Engineer: The target is a DNA breaking-rejoining protein from Janthinobacterium, possibly a single domain of it: MLHRHLPIRASLLLAALAFGTPAWSADPVHKESVALTANKAAHRVTGKIKGYATAEYTLTGKAGQTLSVKLKTNQSSNYFNIRQAGQDDALFVGSSNGNTFQAKLPADGEYTVQVYLMRNAARRNAVASYTLEMGLRD

The starting binder is a nanobody: QVQLVESGGGLVQAGGSLRLSCAASGFGVSRRTLAWFRRAPGKEREFVAAISASASLTFYTDSVKGRFTISRDHAKNTVSLQMNSLRPEDTAVYYCATLDERIREHYWGQGTRVTVSA

Computed backbone of the complex, before any changes:
């Protein structure tokens, strides 16, 4: 028993390695649901991400509603993408478009706004502090 | 693995029109947002226009709205940029681009030069 004075911590670490815990485990993802009311003031969220970690904000919209999303950040490599639930392709790629989105939604359903860092900043473990503003209009 | 090849650049007088094309190939390219960027002499590359995978959404930088139209043809895996009412300020090398989400870097084409003379 004394040779195992760290039994829980040591056992958990060894068990994780013994069960093939991946060396490249998925990066942390902060998930948050956002309730947007159409035609109301924009909803504002602040957050921080580091390295390859991401933040995901899920909202519900209807076809034809105008979604507005704006990212203010202290990191020039910090962007967001928008994806419809169940779809692999993004509706919006911030690294290709910039940090402002405004468009009519193509369908009813859930949409995810994913905040991330581009590789040049992510691999340096940079920290982005940001404000994300989201609004919905009929 | 993704390849982007631009074409259609050239010399044009102010007020004229030009149509750029980007041939895209590689795994999954039909499901990616494709974009045009441009780099003027002595400046950084800047966003011009983008089109979603389904072509349901298009985006433009403010200085080109109403003059440029992005479109895509899924059958040919091409993206086009119709540039109307060209101005000397539109002079740049135009690049087709897409994001590789796995590594969070862009794939870039080689660029096509557009020169707008006064």
């Amino acid at each position: 028993m004394l040779h195992r004075h760290l039994p829980i911590r040591a056992s958990l670490l060894l068990a994780a390695l013994a069960f093939g815990t991946p060396a490249w485990s998925a990066d942390p993802v902060h998930k948050e649901s956002v309730a947007l009311t159409a035609n109301k003031a924009a909803h504002r969220v602040t957050g921080k991400i580091k390295g390859y970690a991401t933040a995901e904000y899920t909202l519900t919209g209807k076809a034809g509603q105008t979604l507005s999303v704006k990212l203010k950040t202290n990191q020039s490599s910090n962007y967001f993408n928008i994806r419809q639930a169940g779809q692999d392709d993004a509706l919006f790629v911030g690294s290709s478009n910039g940090n402002t989105f405004q468009a009519k939604l193509p369908a009813d359903g859930e949409y995810t706004v994913q905040v991330y860092l581009m590789r040049n900043a992510a691999r340096r473990n940079a920290v982005a502090s940001y404000t994300l503003e989201m609004g919905l209009r009929d | 693995q993704v390849q982007l090849v631009e074409s259609g650049g050239g010399l044009v007088q102010a007020g004229g029109s030009l149509r750029l094309s980007c041939a895209a190939s590689g795994f999954g390219v039909s499901r990616r947002t494709l974009a045009w960027f441009r780099r003027a002499p002595g400046k950084e590359r800047e966003f011009v226009a983008a089109i979603s995978a389904s072509a349901s959404l298009t985006f433009y930088t403010d200085s080109v709205k109403g003059r440029f139209t992005i479109s895509r043809d899924h059958a040919k895996n091409t993206v086009s940029l119709q540039m109307n009412s060209l101005r000397p300020e539109d002079t740049a090398v135009y690049y087709c681009a897409t994001l590789d989400e796995r590594i969070r870097e862009h794939y870039w084409g080689q660029g096509t030069r557009v020169t707008v003379s006064a």

Where do they meet?

Analyst: Every structure and binding effect here is a computer prediction, not a measurement. Numbering runs sequentially along each chain, with no antibody scheme. The site spans target strand residues L91 to V93, F101 and Y116, helical S95 to N97 and R119, and loop residues such as Y52, D89 and M118. All three binder CDRs take part, along with framework F37 and F47.

Engineer: Call the best design so far the parent, and compare each mutant with it. What does S52N do?

Analyst: Binder S52, in CDR2, grazes target A90 and L91. The replacement is a predicted gain and is carried forward. Asparagine touches the same pair just as lightly, but binder L57 now meets target A103, so the benefit may be indirect.

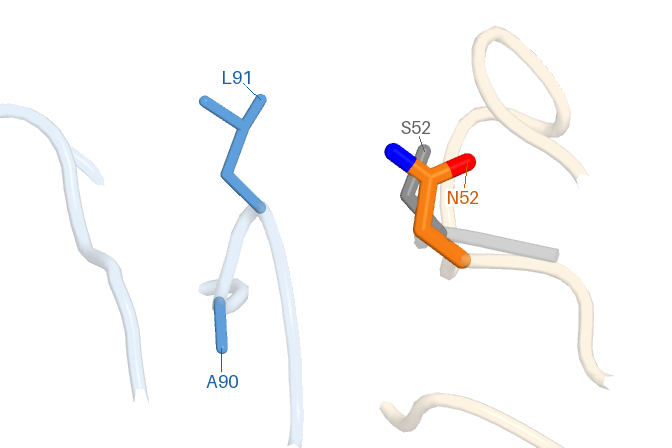
S52N beside target A90 and L91, with the old side chain gray, the new one orange and target residues blue. Here and below, any dashes link polar atoms that lie close in one sampled model; only those that persist from model to model count as bonds in the text.

Engineer: And E101L, in CDR3?

Analyst: Binder E101 forms a salt bridge with target R83. This mutant is predicted to bind worse. Leucine rests against target Y116 and hydrogen bonds appear elsewhere, but the bridge goes, as does another between binder E105 and target R119. The new contacts apparently cannot repay the lost charge pairing.

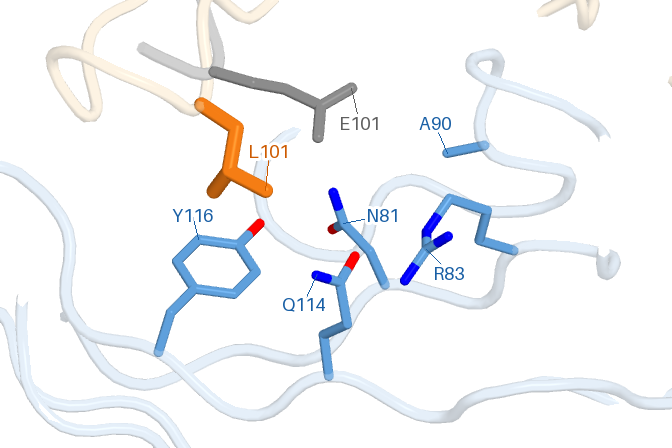
E101L with target N81, R83 and Y116.

Engineer: What about E101D?

Analyst: This shortens the acid that pairs with target R83. The result is a large predicted loss, with no reliable bound arrangement. Charge alone seems insufficient, and glutamate's reach may matter too.

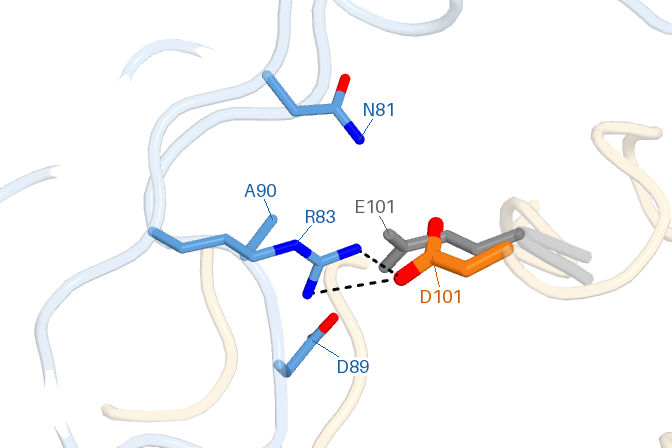
E101D near target N81, R83 and D89.

Engineer: How does T33V fare?

Analyst: Binder T33, in CDR1, lies against target V93. The modelled interface improves greatly, and this mutant becomes the parent. Valine contacts target A90 as well as V93, while binder R31 and N52 settle against target D89 and L91, respectively. Exchanging a hydroxyl for a methyl probably suits this nonpolar patch while adding little bulk.

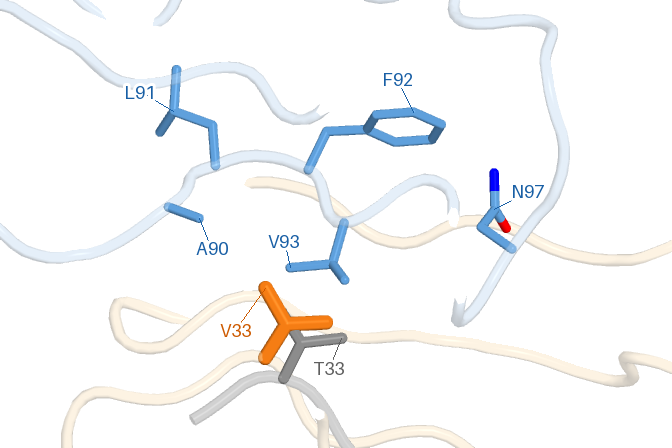
T33V among target A90, L91, F92 and V93.

Engineer: What happens with L57V?

Analyst: Binder L57, in CDR2, touches target L91 and F101. Valine is expected to hurt badly. It keeps only the L91 contact, presumably because it is too short to span both hydrophobic side chains.

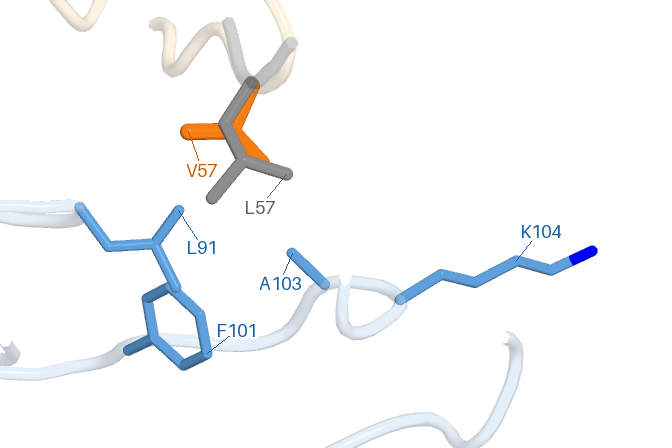
L57V beside target L91 and F101.

Engineer: And R104N?

Analyst: Binder R104, in CDR3, lies against target Y52, Y116, M118 and R119. It hydrogen-bonds to the backbone of target Y52 and L117, and its own backbone bonds to that of R119. The predicted loss is large. Asparagine gives up Y52 entirely and no longer packs against R119, though binder I103 now does. It likely lacks the length to fill this site.

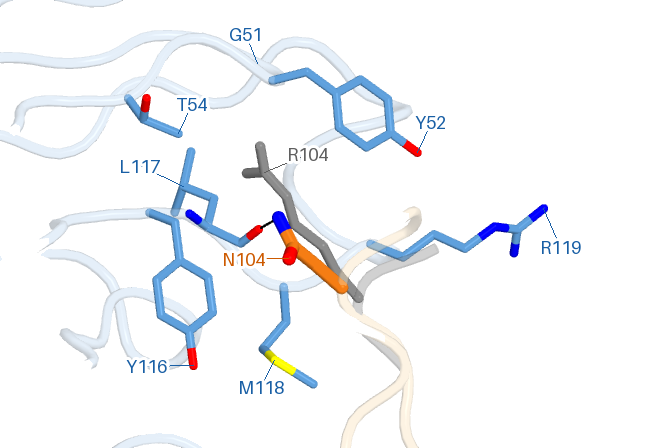
R104N with target Y52 and Y116 through R119.

Engineer: What does V33M do?

Analyst: The parent's V33 covers target A90 and V93. With methionine, the modelled interface deteriorates sharply. The side chain trades target A90 for F92, and binder R31 loses target D89. The extra length may push CDR1 out of place.

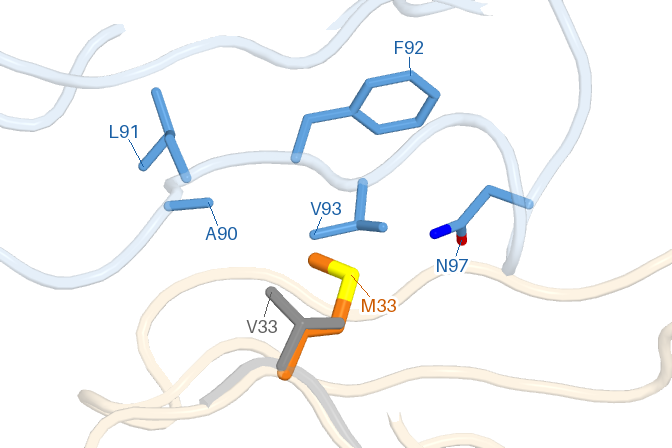
V33M near target A90, F92 and V93.

Engineer: How about R104K?

Analyst: This keeps the positive charge where arginine bonds to the target backbone at Y52 and L117. The mutant is predicted to bind worse. Lysine still lies along target Y116, M118 and R119, but loses both bonds and the Y52 packing. Hydrogen bonds gained elsewhere seem not to make up for arginine's branched, multi-donor tip.

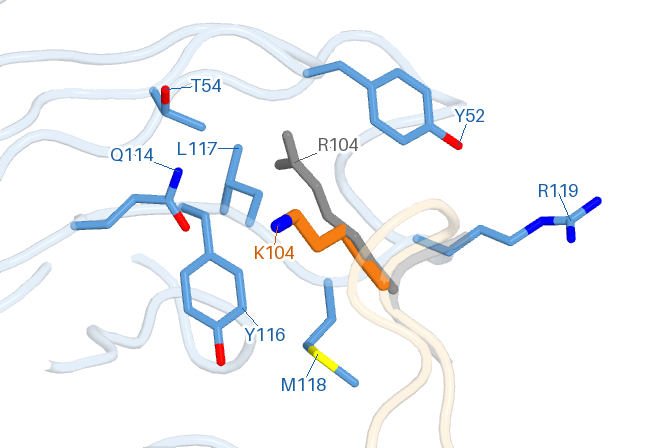
R104K with target Y52, Y116, L117 and R119.

Engineer: And A53V, in CDR2?

Analyst: Binder A53 sits against target D89. The replacement is expected to hurt. Valine has the same partner, so the contacts do not explain the loss.

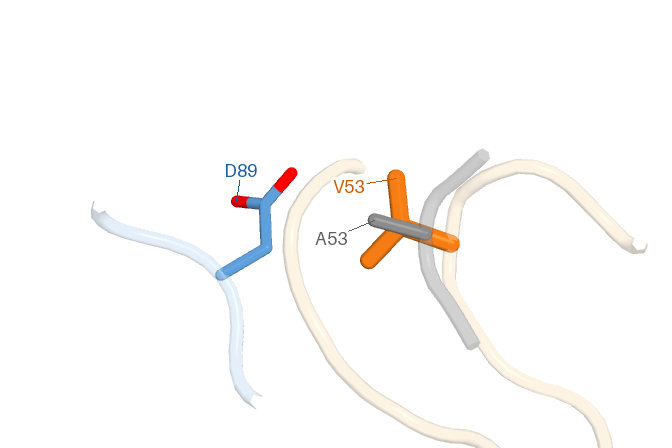
A53V beside target D89.

Engineer: What does E101L do now that the parent carries V33?

Analyst: It again removes the salt bridge to target R83, and here the predicted loss is large. Leucine and binder L99 both contact target Y116, and binder H106 gains a hydrogen bond to target S95. Added packing still appears a poor substitute for glutamate.

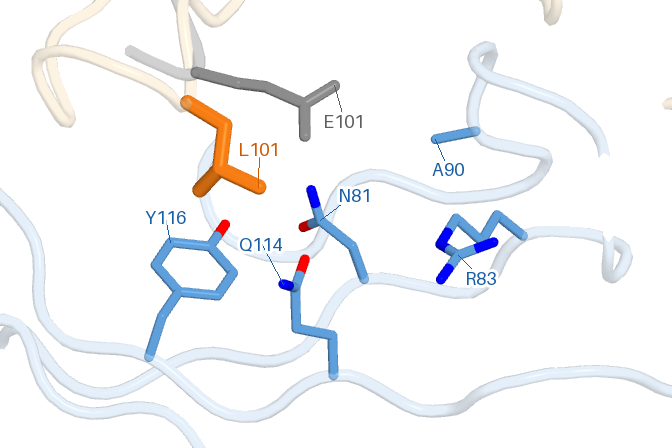
E101L with target R83, Q114 and Y116.

Engineer: And R104L?

Analyst: The binder's arginine both packs and hydrogen-bonds between target Y52 and the stretch from Y116 to R119. The modelled interface deteriorates greatly. Leucine retains every packing partner and the backbone pairing with R119, but cannot donate side-chain bonds to target Y52 and L117. That suggests those bonds matter in their own right.

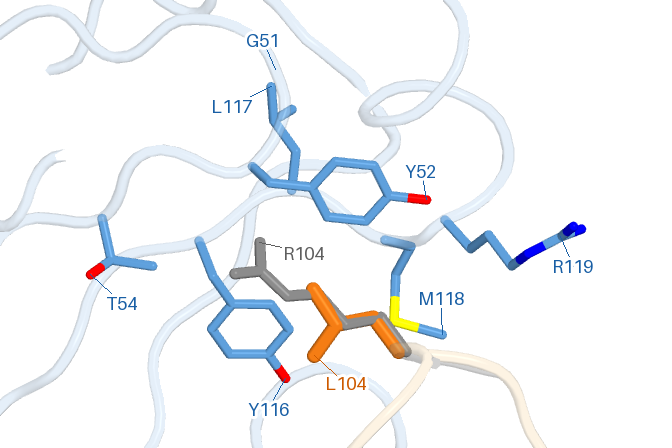
R104L among target Y52, L117, M118 and R119.

Engineer: What comes of A35G?

Analyst: Binder A35, in CDR1, only brushes target S96. The glycine mutant is predicted to bind much worse. The position has no lasting target contact, but so small a change hardly explains the result. Glycine may loosen the binder's local structure.

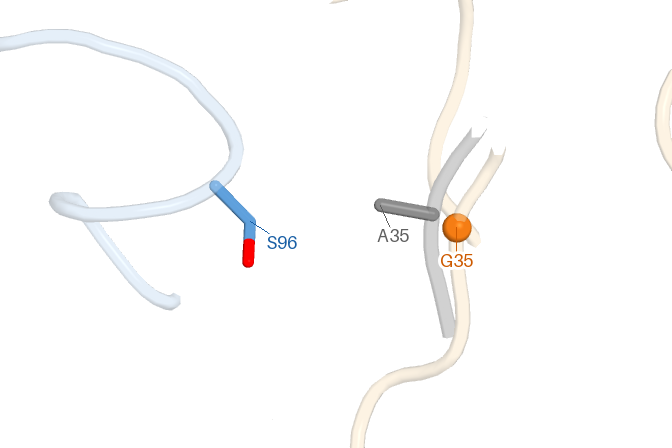
A35G beside target S96.

Engineer: How does E101H fare?

Analyst: It replaces the acidic partner of target R83 with a mostly neutral ring, and is expected to hurt greatly. Histidine merely skims target N81. Together, the replacements here point to a need for both negative charge and length.

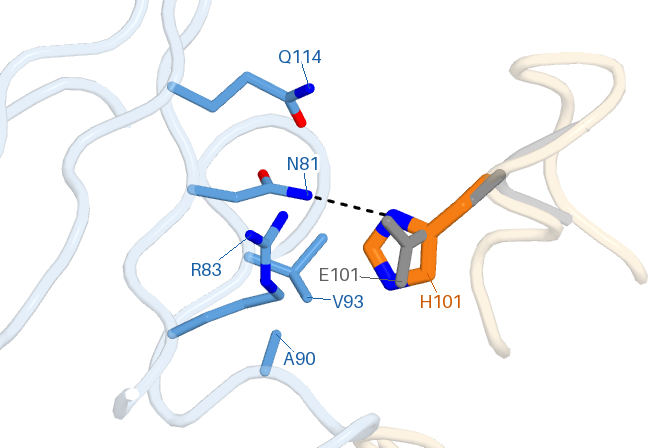
E101H near target N81 and R83.

Engineer: And A35D?

Analyst: This puts an acid where alanine lightly touches target S96. It is predicted to bind better and becomes the parent. Aspartate hydrogen-bonds to S96, while binder H106 loses a bond to the backbone of target S95. Giving the serine a good acceptor probably outweighs that cost.

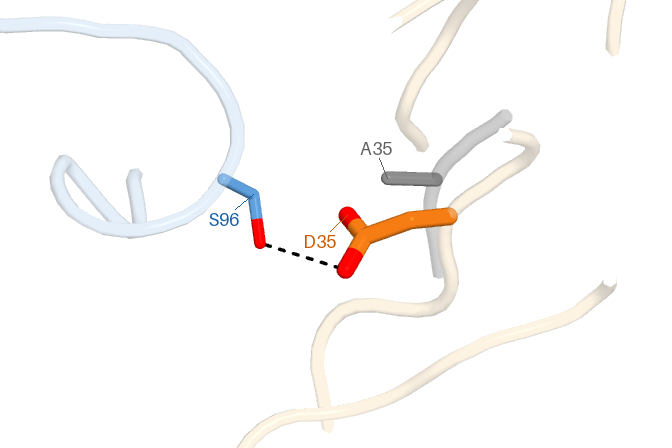
A35D beside target S96.

Engineer: What about L99D?

Analyst: Binder L99, in CDR3, nestles against target V93 and M118. A large predicted loss follows, and the mutant cannot be placed on the target with confidence. Burying a charge against those nonpolar side chains is likely costly.

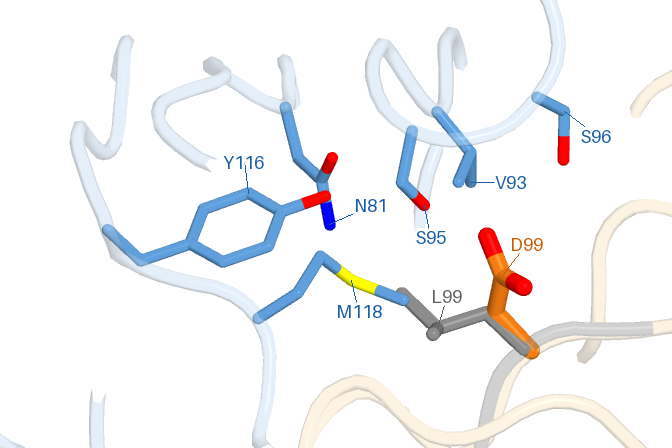
L99D laid onto the parent's pose, near target V93, Y116 and M118.

Engineer: And F59S?

Analyst: Binder F59, in CDR2, contacts target F92, N97 and F101. The modelled interface deteriorates. Serine hydrogen-bonds to N97 but leaves both aromatic rings. Binder E101 regains its bridge to target R83, absent in this parent, and binder H106 bonds to target S95, yet the ring packing seems worth more.

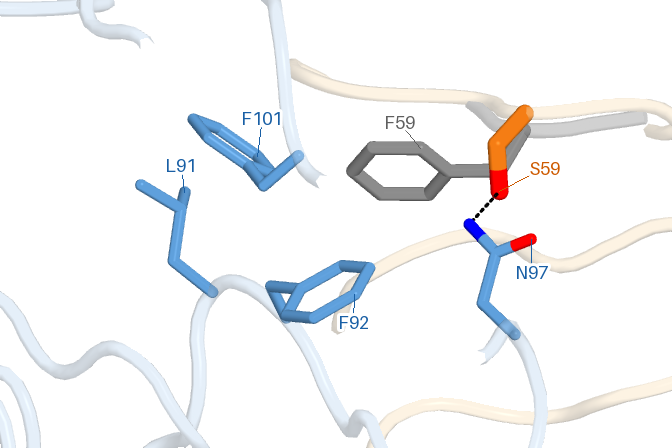
F59S with target F92, N97 and F101.

Engineer: What does R31Y do?

Analyst: In this parent, R31 of CDR1 forms a salt bridge with target D89. Predicted binding is essentially unchanged, so the parent stays. Tyrosine grazes target D89 and A90, while binder E101 pairs with target R83. One bridge may offset the other.

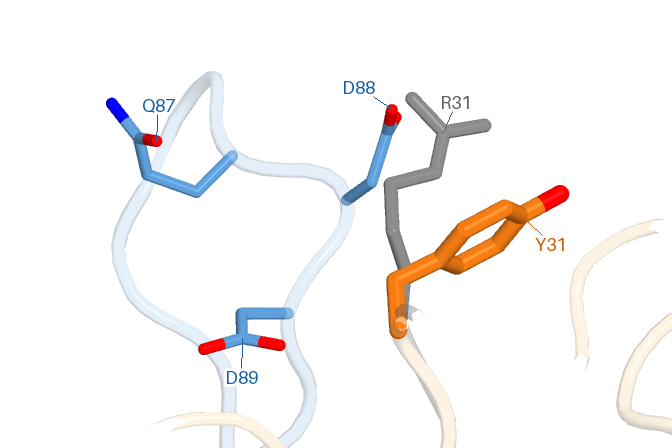
R31Y near target Q87, D88 and D89.

Engineer: And V33A?

Analyst: Binder V33 rests on target A90 and V93. The modelled interface holds about level, and valine is retained. Alanine only just reaches those residues, so valine's advantage over threonine may owe more to removing the hydroxyl than to extra packing.

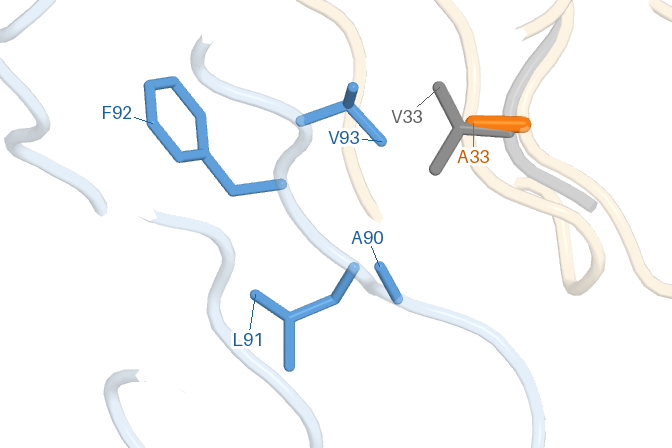
V33A beside target A90 and V93.

Engineer: Which design comes out best overall?

Analyst: The one carrying T33V, A35D and S52N, which has a confidently modelled interface and a large predicted gain over the start: QVQLVESGGGLVQAGGSLRLSCAASGFGVSRRVLDWFRRAPGKEREFVAAINASASLTFYTDSVKGRFTISRDHAKNTVSLQMNSLRPEDTAVYYCATLDERIREHYWGQGTRVTVSA

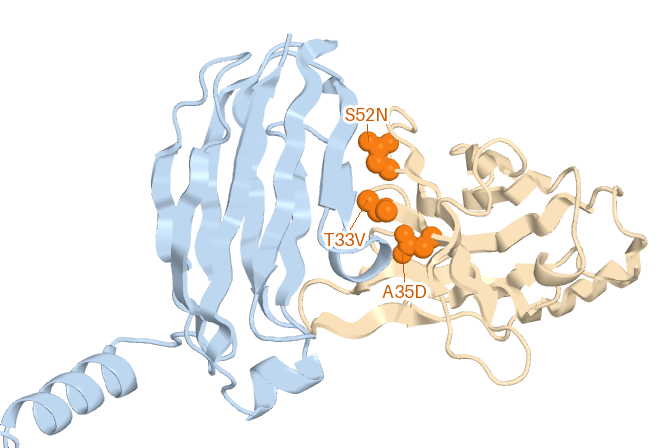
The final complex, with the target pale blue, the binder pale orange and the side chains changed by T33V, A35D and S52N as orange spheres.

Engineer: So what does this target want from a binder?

Analyst: The predictions favor hydrophobic cover over its strands: binder L57 on target L91 and F101, binder F59 on target F92 and F101, and binder L99 on target V93 and M118. Binder position 33 does best small and nonpolar, as valine or alanine, with asparagine preferred to serine at 52.

They also favor specific polar groups: binder R104 reaching the target backbone at Y52 and L117, and binder D35 bonding to target S96, which binder F37, F47 and H106 also contact. Glutamate is preferred at binder 101, although its salt bridge is not a steady feature of the final model, while position 31 tolerates tyrosine.

On the binder, the predictions argue against extra bulk at 33 or 53, smaller side chains at 57 or 59, glycine at 35 and an acid at 99. Even replacements that preserve the charge at 101 or 104 are expected to hurt.